The starting design is a 74-residue minibinder of three helices, the first two of which lie against the target, a DUF596 domain-containing protein from Neisseriaceae. Every structure and binding effect described here is computed, not measured.

The target sequence is MRKLNNHDVHKRYQDRLEEDVEFTINYELPLSCLWSTIKDFSSDFEEKTEAFFILFKELLRRGHLKLQRDGQIIGHTPEEWEQIFREVWPEYEIEPNPLPGYAPFDIGMWLTVEAPAYAVWIDPEDGSEYWAG

The starting sequence is SEEIAKKIFALLNEINDVILANIPFISKKNLRMLDKKLIEISRAFYEIEDLEEVLEEAEELEEEVEEILEEDSQ

Folding the sequences together gives this model.
């Protein structure tokens, strides 16, 4: 396995970026499913994290995706949103040392229950909103 | 209780995988409904008042996915 190189990940992920953008827009997926969409890009958590944020930022840049918290759409730039998510992003894809008595936890569940914000999809034809969750 | 939590976690992930693997065969209306139910159950799971109830809801969602796949794939 090659050592992580951000230029290498950005270059490699570009080959499928358009396909994943179209897939996620077409099905208006929640954020946990954006993660699920890119999971087969790599077996390495850091490479998958880079792919996720490439897809995430592209969806935001195109205006198809907006983010909400507590019922309010928040207008950060894609780069500001990436930084917000990275500041609290889990260290591991699957929590390796769960506290006794606590339920198992992984990044998909984190994106469902503890994310800083959640997906709102914007229909390009009429601007209608689907609050995915 | 720890065993029930592991079972719920595995089942929720399995349901998500089945939905995504079959997504072209699910109507948009049904997909929205399934995604919202899965999210609701997932959030209830981590609030943890009654894990047996959460397990039952997850099992019911699994059955609903199977029914929808038969119905929507026709």
């Amino acid at each position: 396995m090659r050592k992580l190189n951000n230029h290498d990940v950005h270059k490699r992920y570009q080959d499928r970026l358009e396909e994943d953008v179209e897939f996620t827009i077409n099905y208006e997926l929640p954020l946990s499913c954006l993660w699920s969409t890119i999971k087969d890009f790599s077996s390495d958590f850091e490479e998958k994290t880079e792919a996720f944020f490439i897809l995430f930022k592209e969806l935001l840049r195109r205006g198809h995706l907006k983010l909400q918290r507590d019922g309010q759409i928040i207008g950060h730039t894609p780069e500001e949103w990436e930084q917000i998510f990275r500041e609290v992003w889990p260290e591991y894809e699957i929590e390796p040392n769960p506290l006794p008595g606590y339920a198992p936890f992984d990044i998909g569940m984190w994106l469902t229950v503890e994310a800083p914000a959640y997906a709102v999809w914007i229909d390009p034809e009429d601007g209608s909103e689907y609050w995915a969750g | 209780s720890e065993e029930i939590a592991k079972k719920i976690f595995a089942l929720l992930n399995e349901i998500n995988d089945v939905i995504l693997a079959n997504i072209p065969f699910i109507s948009k209306k049904n997909l929205r409904m399934l995604d919202k139910k899965l999210i609701e159950i997932s959030r209830a799971f981590y609030e943890i008042e009654d894990l047996e109830e959460v397990l039952e809801e997850a099992e019911e969602l699994e059955e609903e996915v199977e029914e929808i796949l038969e119905e929507d794939s026709q």

The binder's F9 and Y46 share a largely nonpolar patch around target F105 and M109. Its I23 and L31 rest against target Y27, I39 meets target P30 and T112, and R32 forms a salt bridge with target E28. Each step alters the best design so far, called the template. Residues belong to the binder unless marked as the target's.

The first step, P24W with Y46I, impairs predicted binding. Isoleucine keeps target M109 and V113 but loses the tyrosine's reach to target A103 and F105, and has no hydroxyl to bond with the backbone of target P104. Position 24 only grazes target Y27 either way.

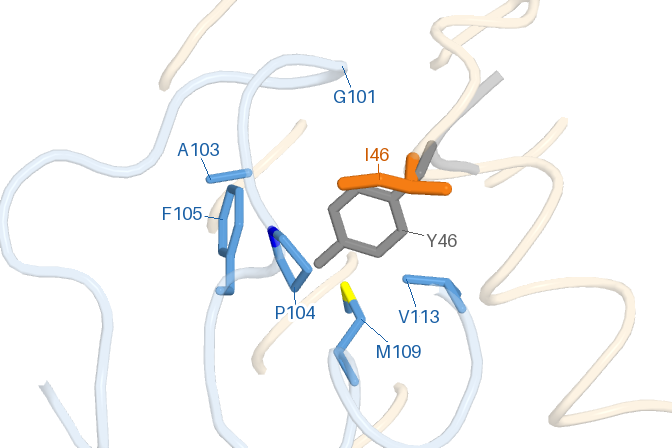
Y46I is shown near target P104, M109 and V113, with the old side chain gray, the new one orange and target residues blue. Dashes in these pictures mark polar contacts in a single prediction; some don't hold up in repeat predictions, and the text doesn't count them.

For F9M with P24L, the predicted direction of binding is sharply downward. Phenylalanine spans target P104, F105, D106 and M109, whereas methionine retains only the last. L24 remains peripheral, so losing the broad ring is the likelier cause.

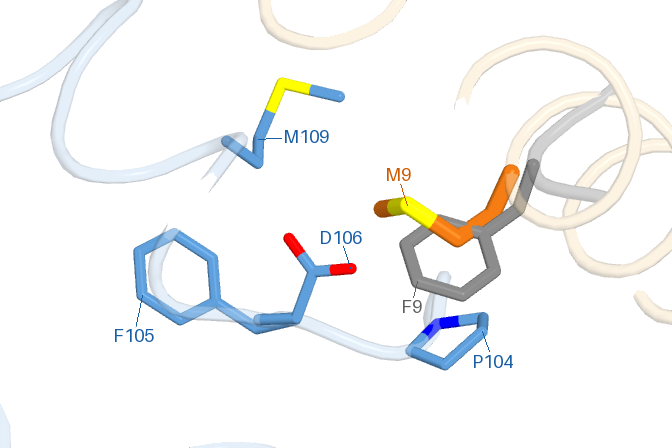
F9M is shown with target P104, F105, D106 and M109.

The variant carrying R32P and Y46E is modelled to bind far less tightly than the template. Its placement is too uncertain to assign contacts. Proline may disturb the second helix and cannot pair with target E28, while glutamate puts charge where a ring met nonpolar surface.

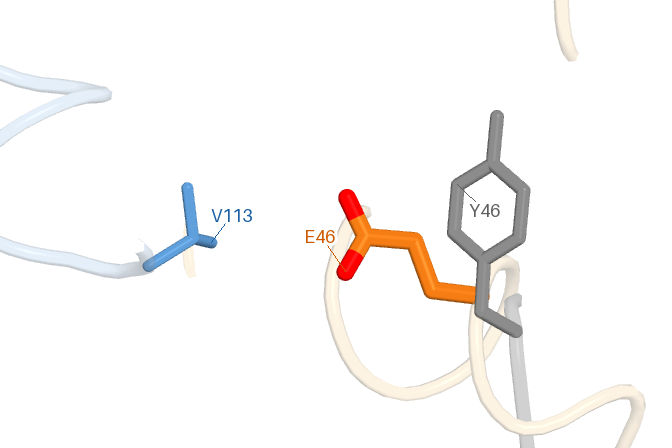
Y46E is shown near target V113, with the old binder laid onto the new pose.

Applied together, F9V and L20H are predicted to be detrimental to binding. The short valine reaches only target A103, and Y46 loses its hydrogen bond to the target backbone. Histidine trades the leucine's contact with target C33 for the more polar target S36 and T37.

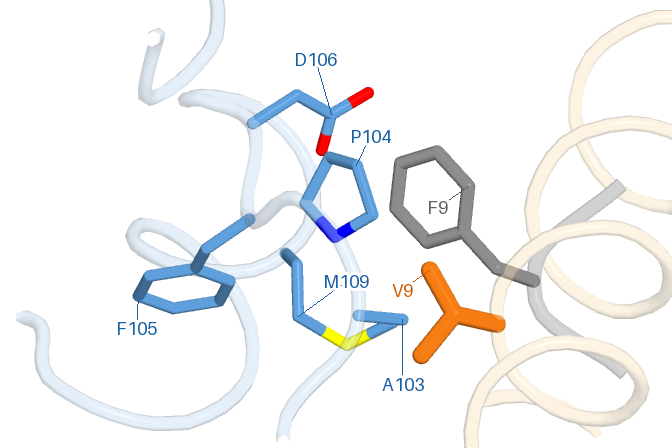
F9V is shown with target A103, P104 and F105.

Combining N13Y with N16L greatly impairs computed binding. Tyrosine adds hydrogen bonds to target P104 and D106, but F9 loses target F105, D106 and M109, suggesting that the rings compete for one surface. Leucine also forfeits the asparagine's hydrogen bond to target S36.

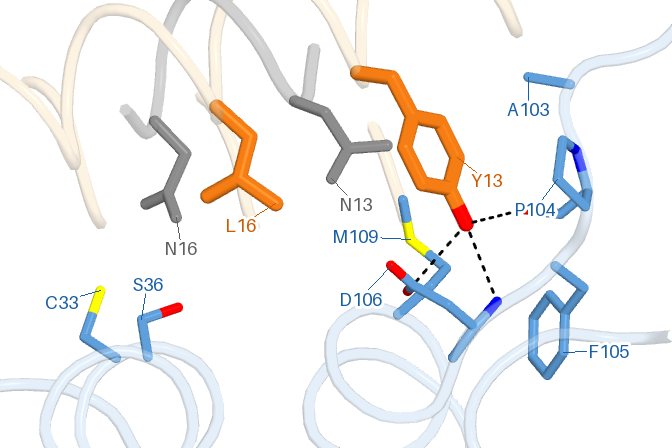
N13Y and N16L are shown with target S36, P104 and D106.

With K6A and D35F, predicted binding moves upward. Where aspartate merely brushes target P30, phenylalanine settles against target L29, P30 and C33. Covering this nonpolar patch plausibly outweighs the hydrogen bonds that K36 and R43 lose to the backbone of target W131 and G133. Position 6 stays marginal, though neither swap is tested alone. Both enter the template.

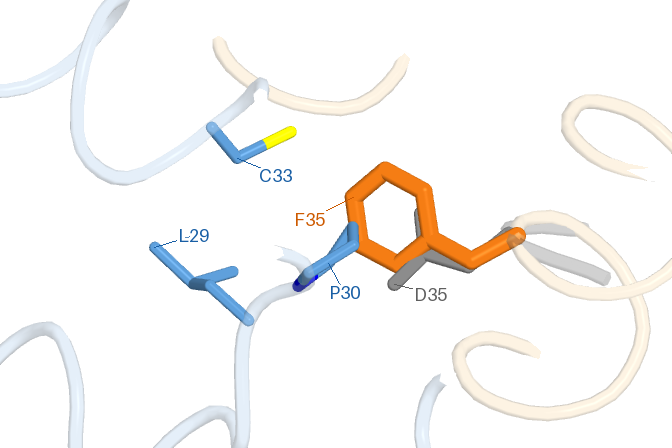
D35F is shown with target L29, P30 and C33.

The F9Y and P24E variant is expected to bind about as tightly as the template. Tyrosine preserves the ring's contacts and adds a hydrogen bond to target D106, which may only repay the cost of shedding water. E24 hardly engages the target, and neither swap is kept.

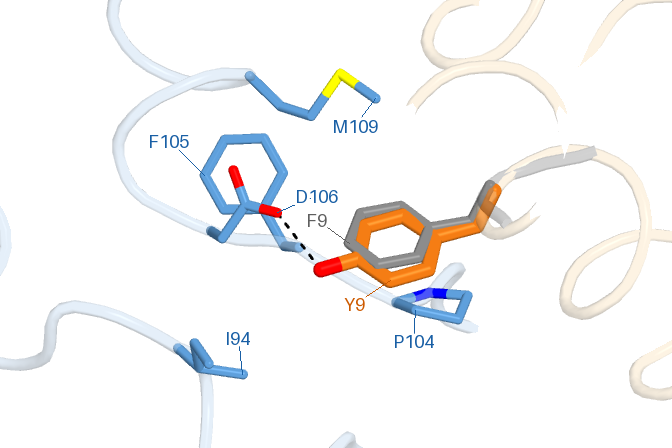
F9Y is shown with target F105, D106 and M109.

In this binder, L12Y with K28L is predicted to be strongly detrimental. Tyrosine still meets target M109 and leucine gains target Y27, but A5, F9 and R43 lose target A103, F105 and V113, respectively. The bulkier residue at position 12 may unsettle its neighbours.

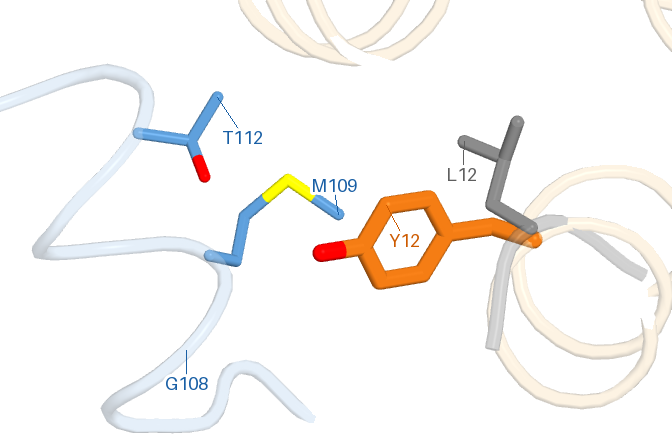
L12Y is shown with target G108, M109 and T112.

Pairing F45A with E59Q weakens modelled binding. Alanine gives up the ring's contact with target A103, and E2 and L12 lose their holds on target G101 and M109. Position 59, on the third helix, has no stable target contact, which points tentatively to the missing ring.

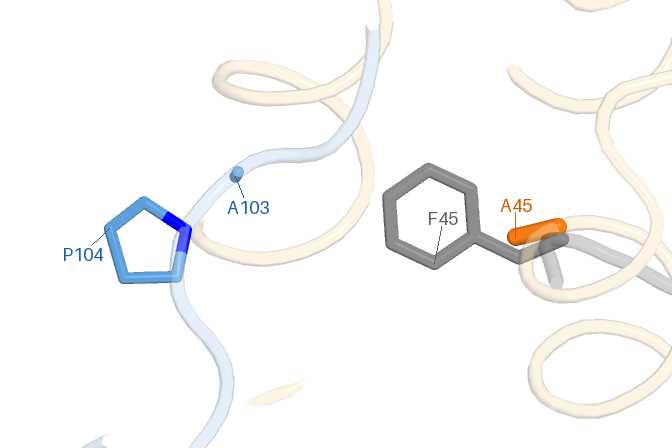
F45A is shown with target A103 and P104.

For R32A with F35L, predicted binding falls steeply. Alanine removes the salt bridge to target E28 and most contact with target Y130. Leucine keeps target P30 but not target L29 or C33. Both side chains cover less surface, and their effects cannot be separated.

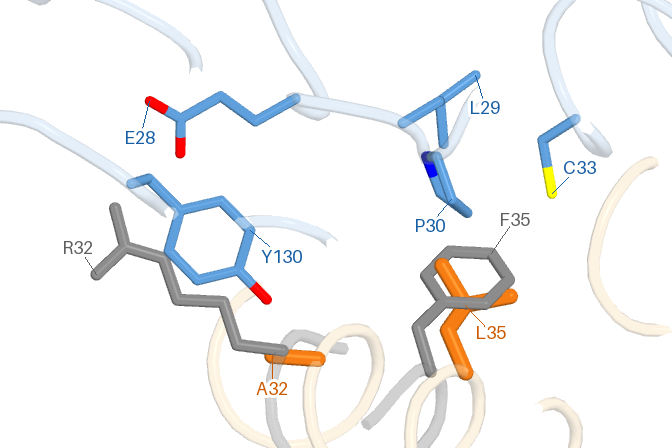
R32A and F35L are shown with target E28, P30, C33 and Y130.

The complex bearing E2L and I39Y is computed to be much weaker than the template's. Leucine loses the glutamate's hydrogen bond to the backbone of target G101. Tyrosine retains target T112 but leaves target P30 and G133, while F9 and L12 slip off target M109, as though the ring were too large for this site.

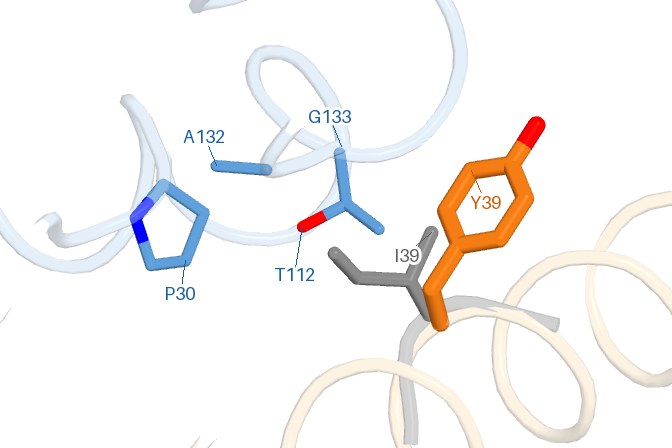
I39Y is shown with target P30, T112 and G133.

Together, N16K and P24E are predicted to benefit binding, and both join the template. Asparagine by now only skims target C33 and S36, whereas lysine lies against target C33, presumably through its long hydrocarbon stem. E24 still just grazes target Y27 and appeared earlier in a neutral pair, making lysine the likelier contributor.

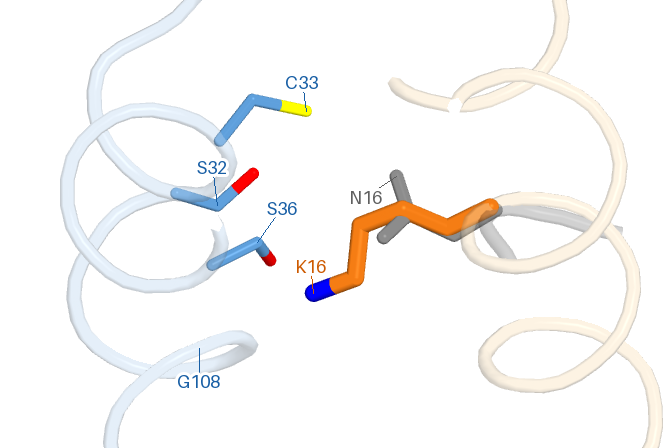
N16K is shown with target C33 and S36.

The combination of S42A and I68V severely impairs predicted binding. Position 42 remains in faint contact with target M109, T112 and V113, and position 68 has no stable target partner. A5 loses target A103, but the contacts do not explain so large a drop.

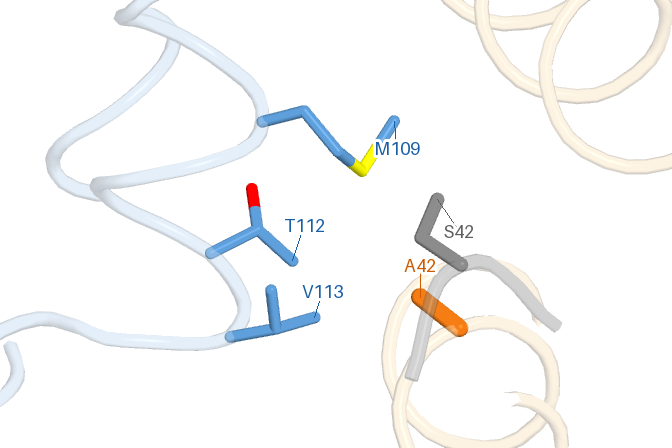
S42A is shown with target M109, T112 and V113.

Under K36D and I48G, computed binding rises. Lysine has no lasting target contact in the template, whereas the shorter aspartate hydrogen-bonds to target Y130, and the backbone of R32 gains a bond to that same residue. These bonds may secure this edge, although the loop swap at position 48 could contribute indirectly. Both are carried forward.

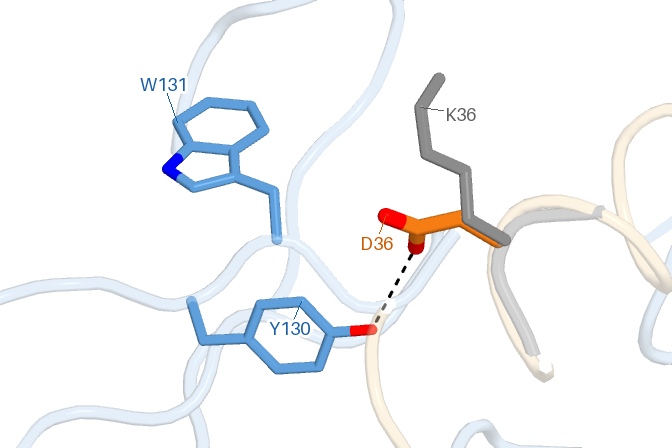
K36D is shown with target Y130 and W131.

The F9V and Y46V variant is modelled to bind less tightly than the template. V9 reaches only target A103, and V46 keeps target F105 and V113 but loses target M109 and the bond to target P104. Nonpolar character without the reach of a ring appears insufficient.

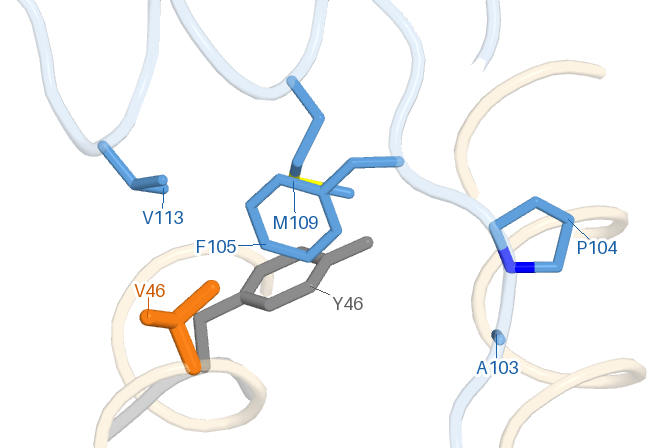
Y46V is shown with target F105, M109 and V113.

At the same positions, F9E and Y46E are predicted to be detrimental to binding. Most ring contacts disappear, and the glutamates approach target D106 and E114, respectively, where like charges probably repel.

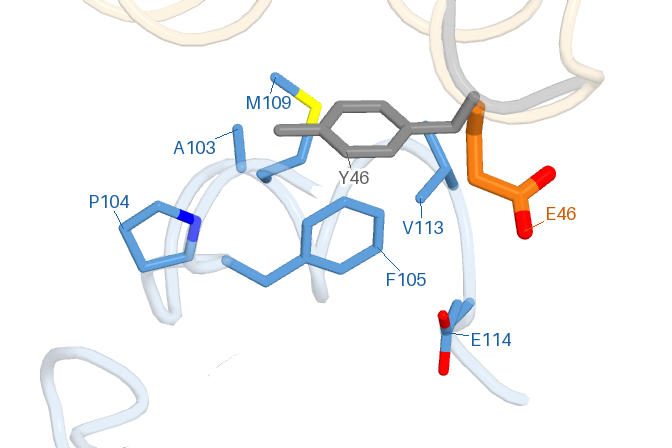
Y46E is shown with target V113 and E114.

Introducing I39N with Y46W reduces expected binding. Asparagine exchanges nonpolar contact with target P30 for a hydrogen bond to the backbone of target A132. Tryptophan keeps the tyrosine's packing partners but bonds to target E114 instead of target P104. The new bonds apparently fail to compensate.

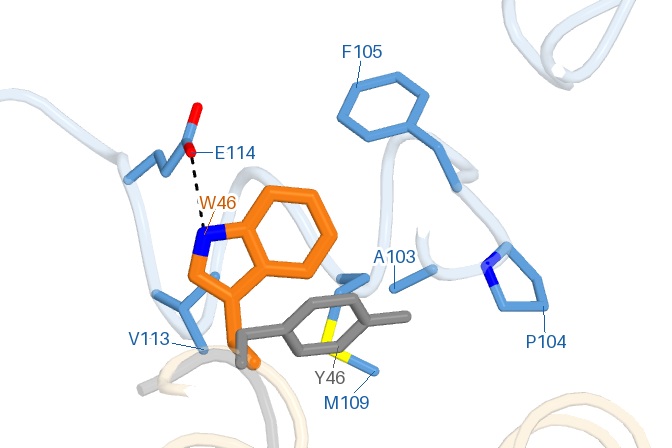
Y46W is shown with target P104, F105 and E114.

For F9L with K16R, the predicted direction of binding is downward. Leucine loses target F105 and D106, and Y46 no longer bonds to target P104. Arginine keeps target C33 and adds a hydrogen bond to target S36, but brings its positive charge near target K39.

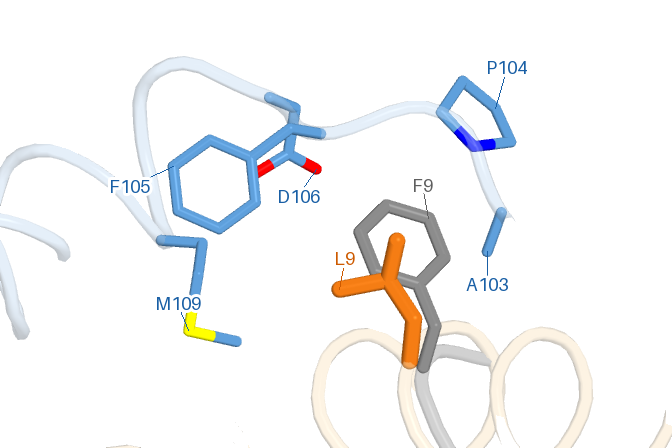
F9L is shown with target P104, F105 and M109.

The best design overall carries K6A, N16K, P24E, D35F, K36D and I48G. Its interface is modelled with confidence, and it is predicted to bind far better than the starting design.

Its sequence is SEEIAAKIFALLNEIKDVILANIEFISKKNLRMLFDKLIEISRAFYEGEDLEEVLEEAEELEEEVEEILEEDSQ

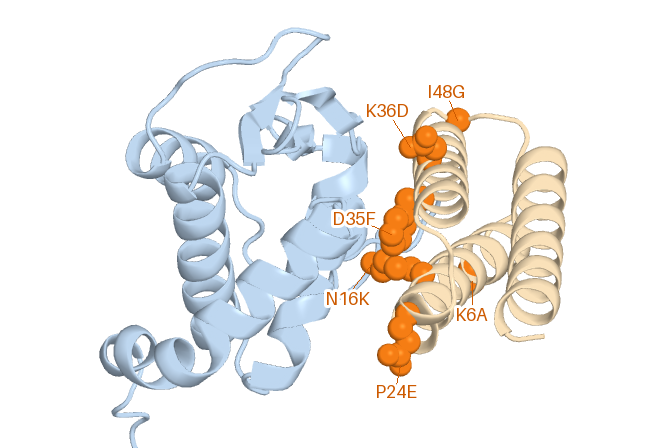
The final complex is shown with the target pale blue, the binder pale orange and side chains that differ from the start as orange spheres.

The predictions favor aromatic coverage of two target patches, although paired swaps make each preference an inference. Around target F105 and M109, they favor phenylalanine or tyrosine at position 9 and tyrosine at 46, whose hydroxyl can reach the target backbone, supported by L12 and F45. Around target P30 and C33, they favor phenylalanine at 35, a compact isoleucine at 39, leucine at 20 and lysine at 16. The edge at target E28 and Y130 suits arginine at 32 and aspartate at 36, and S42 and I68 are prudently retained. They disfavor shrinking the rings, placing acids near target D106 or E114, putting proline in the second helix, and crowding positions 12, 13 or 39 with tyrosine, even when new hydrogen bonds result.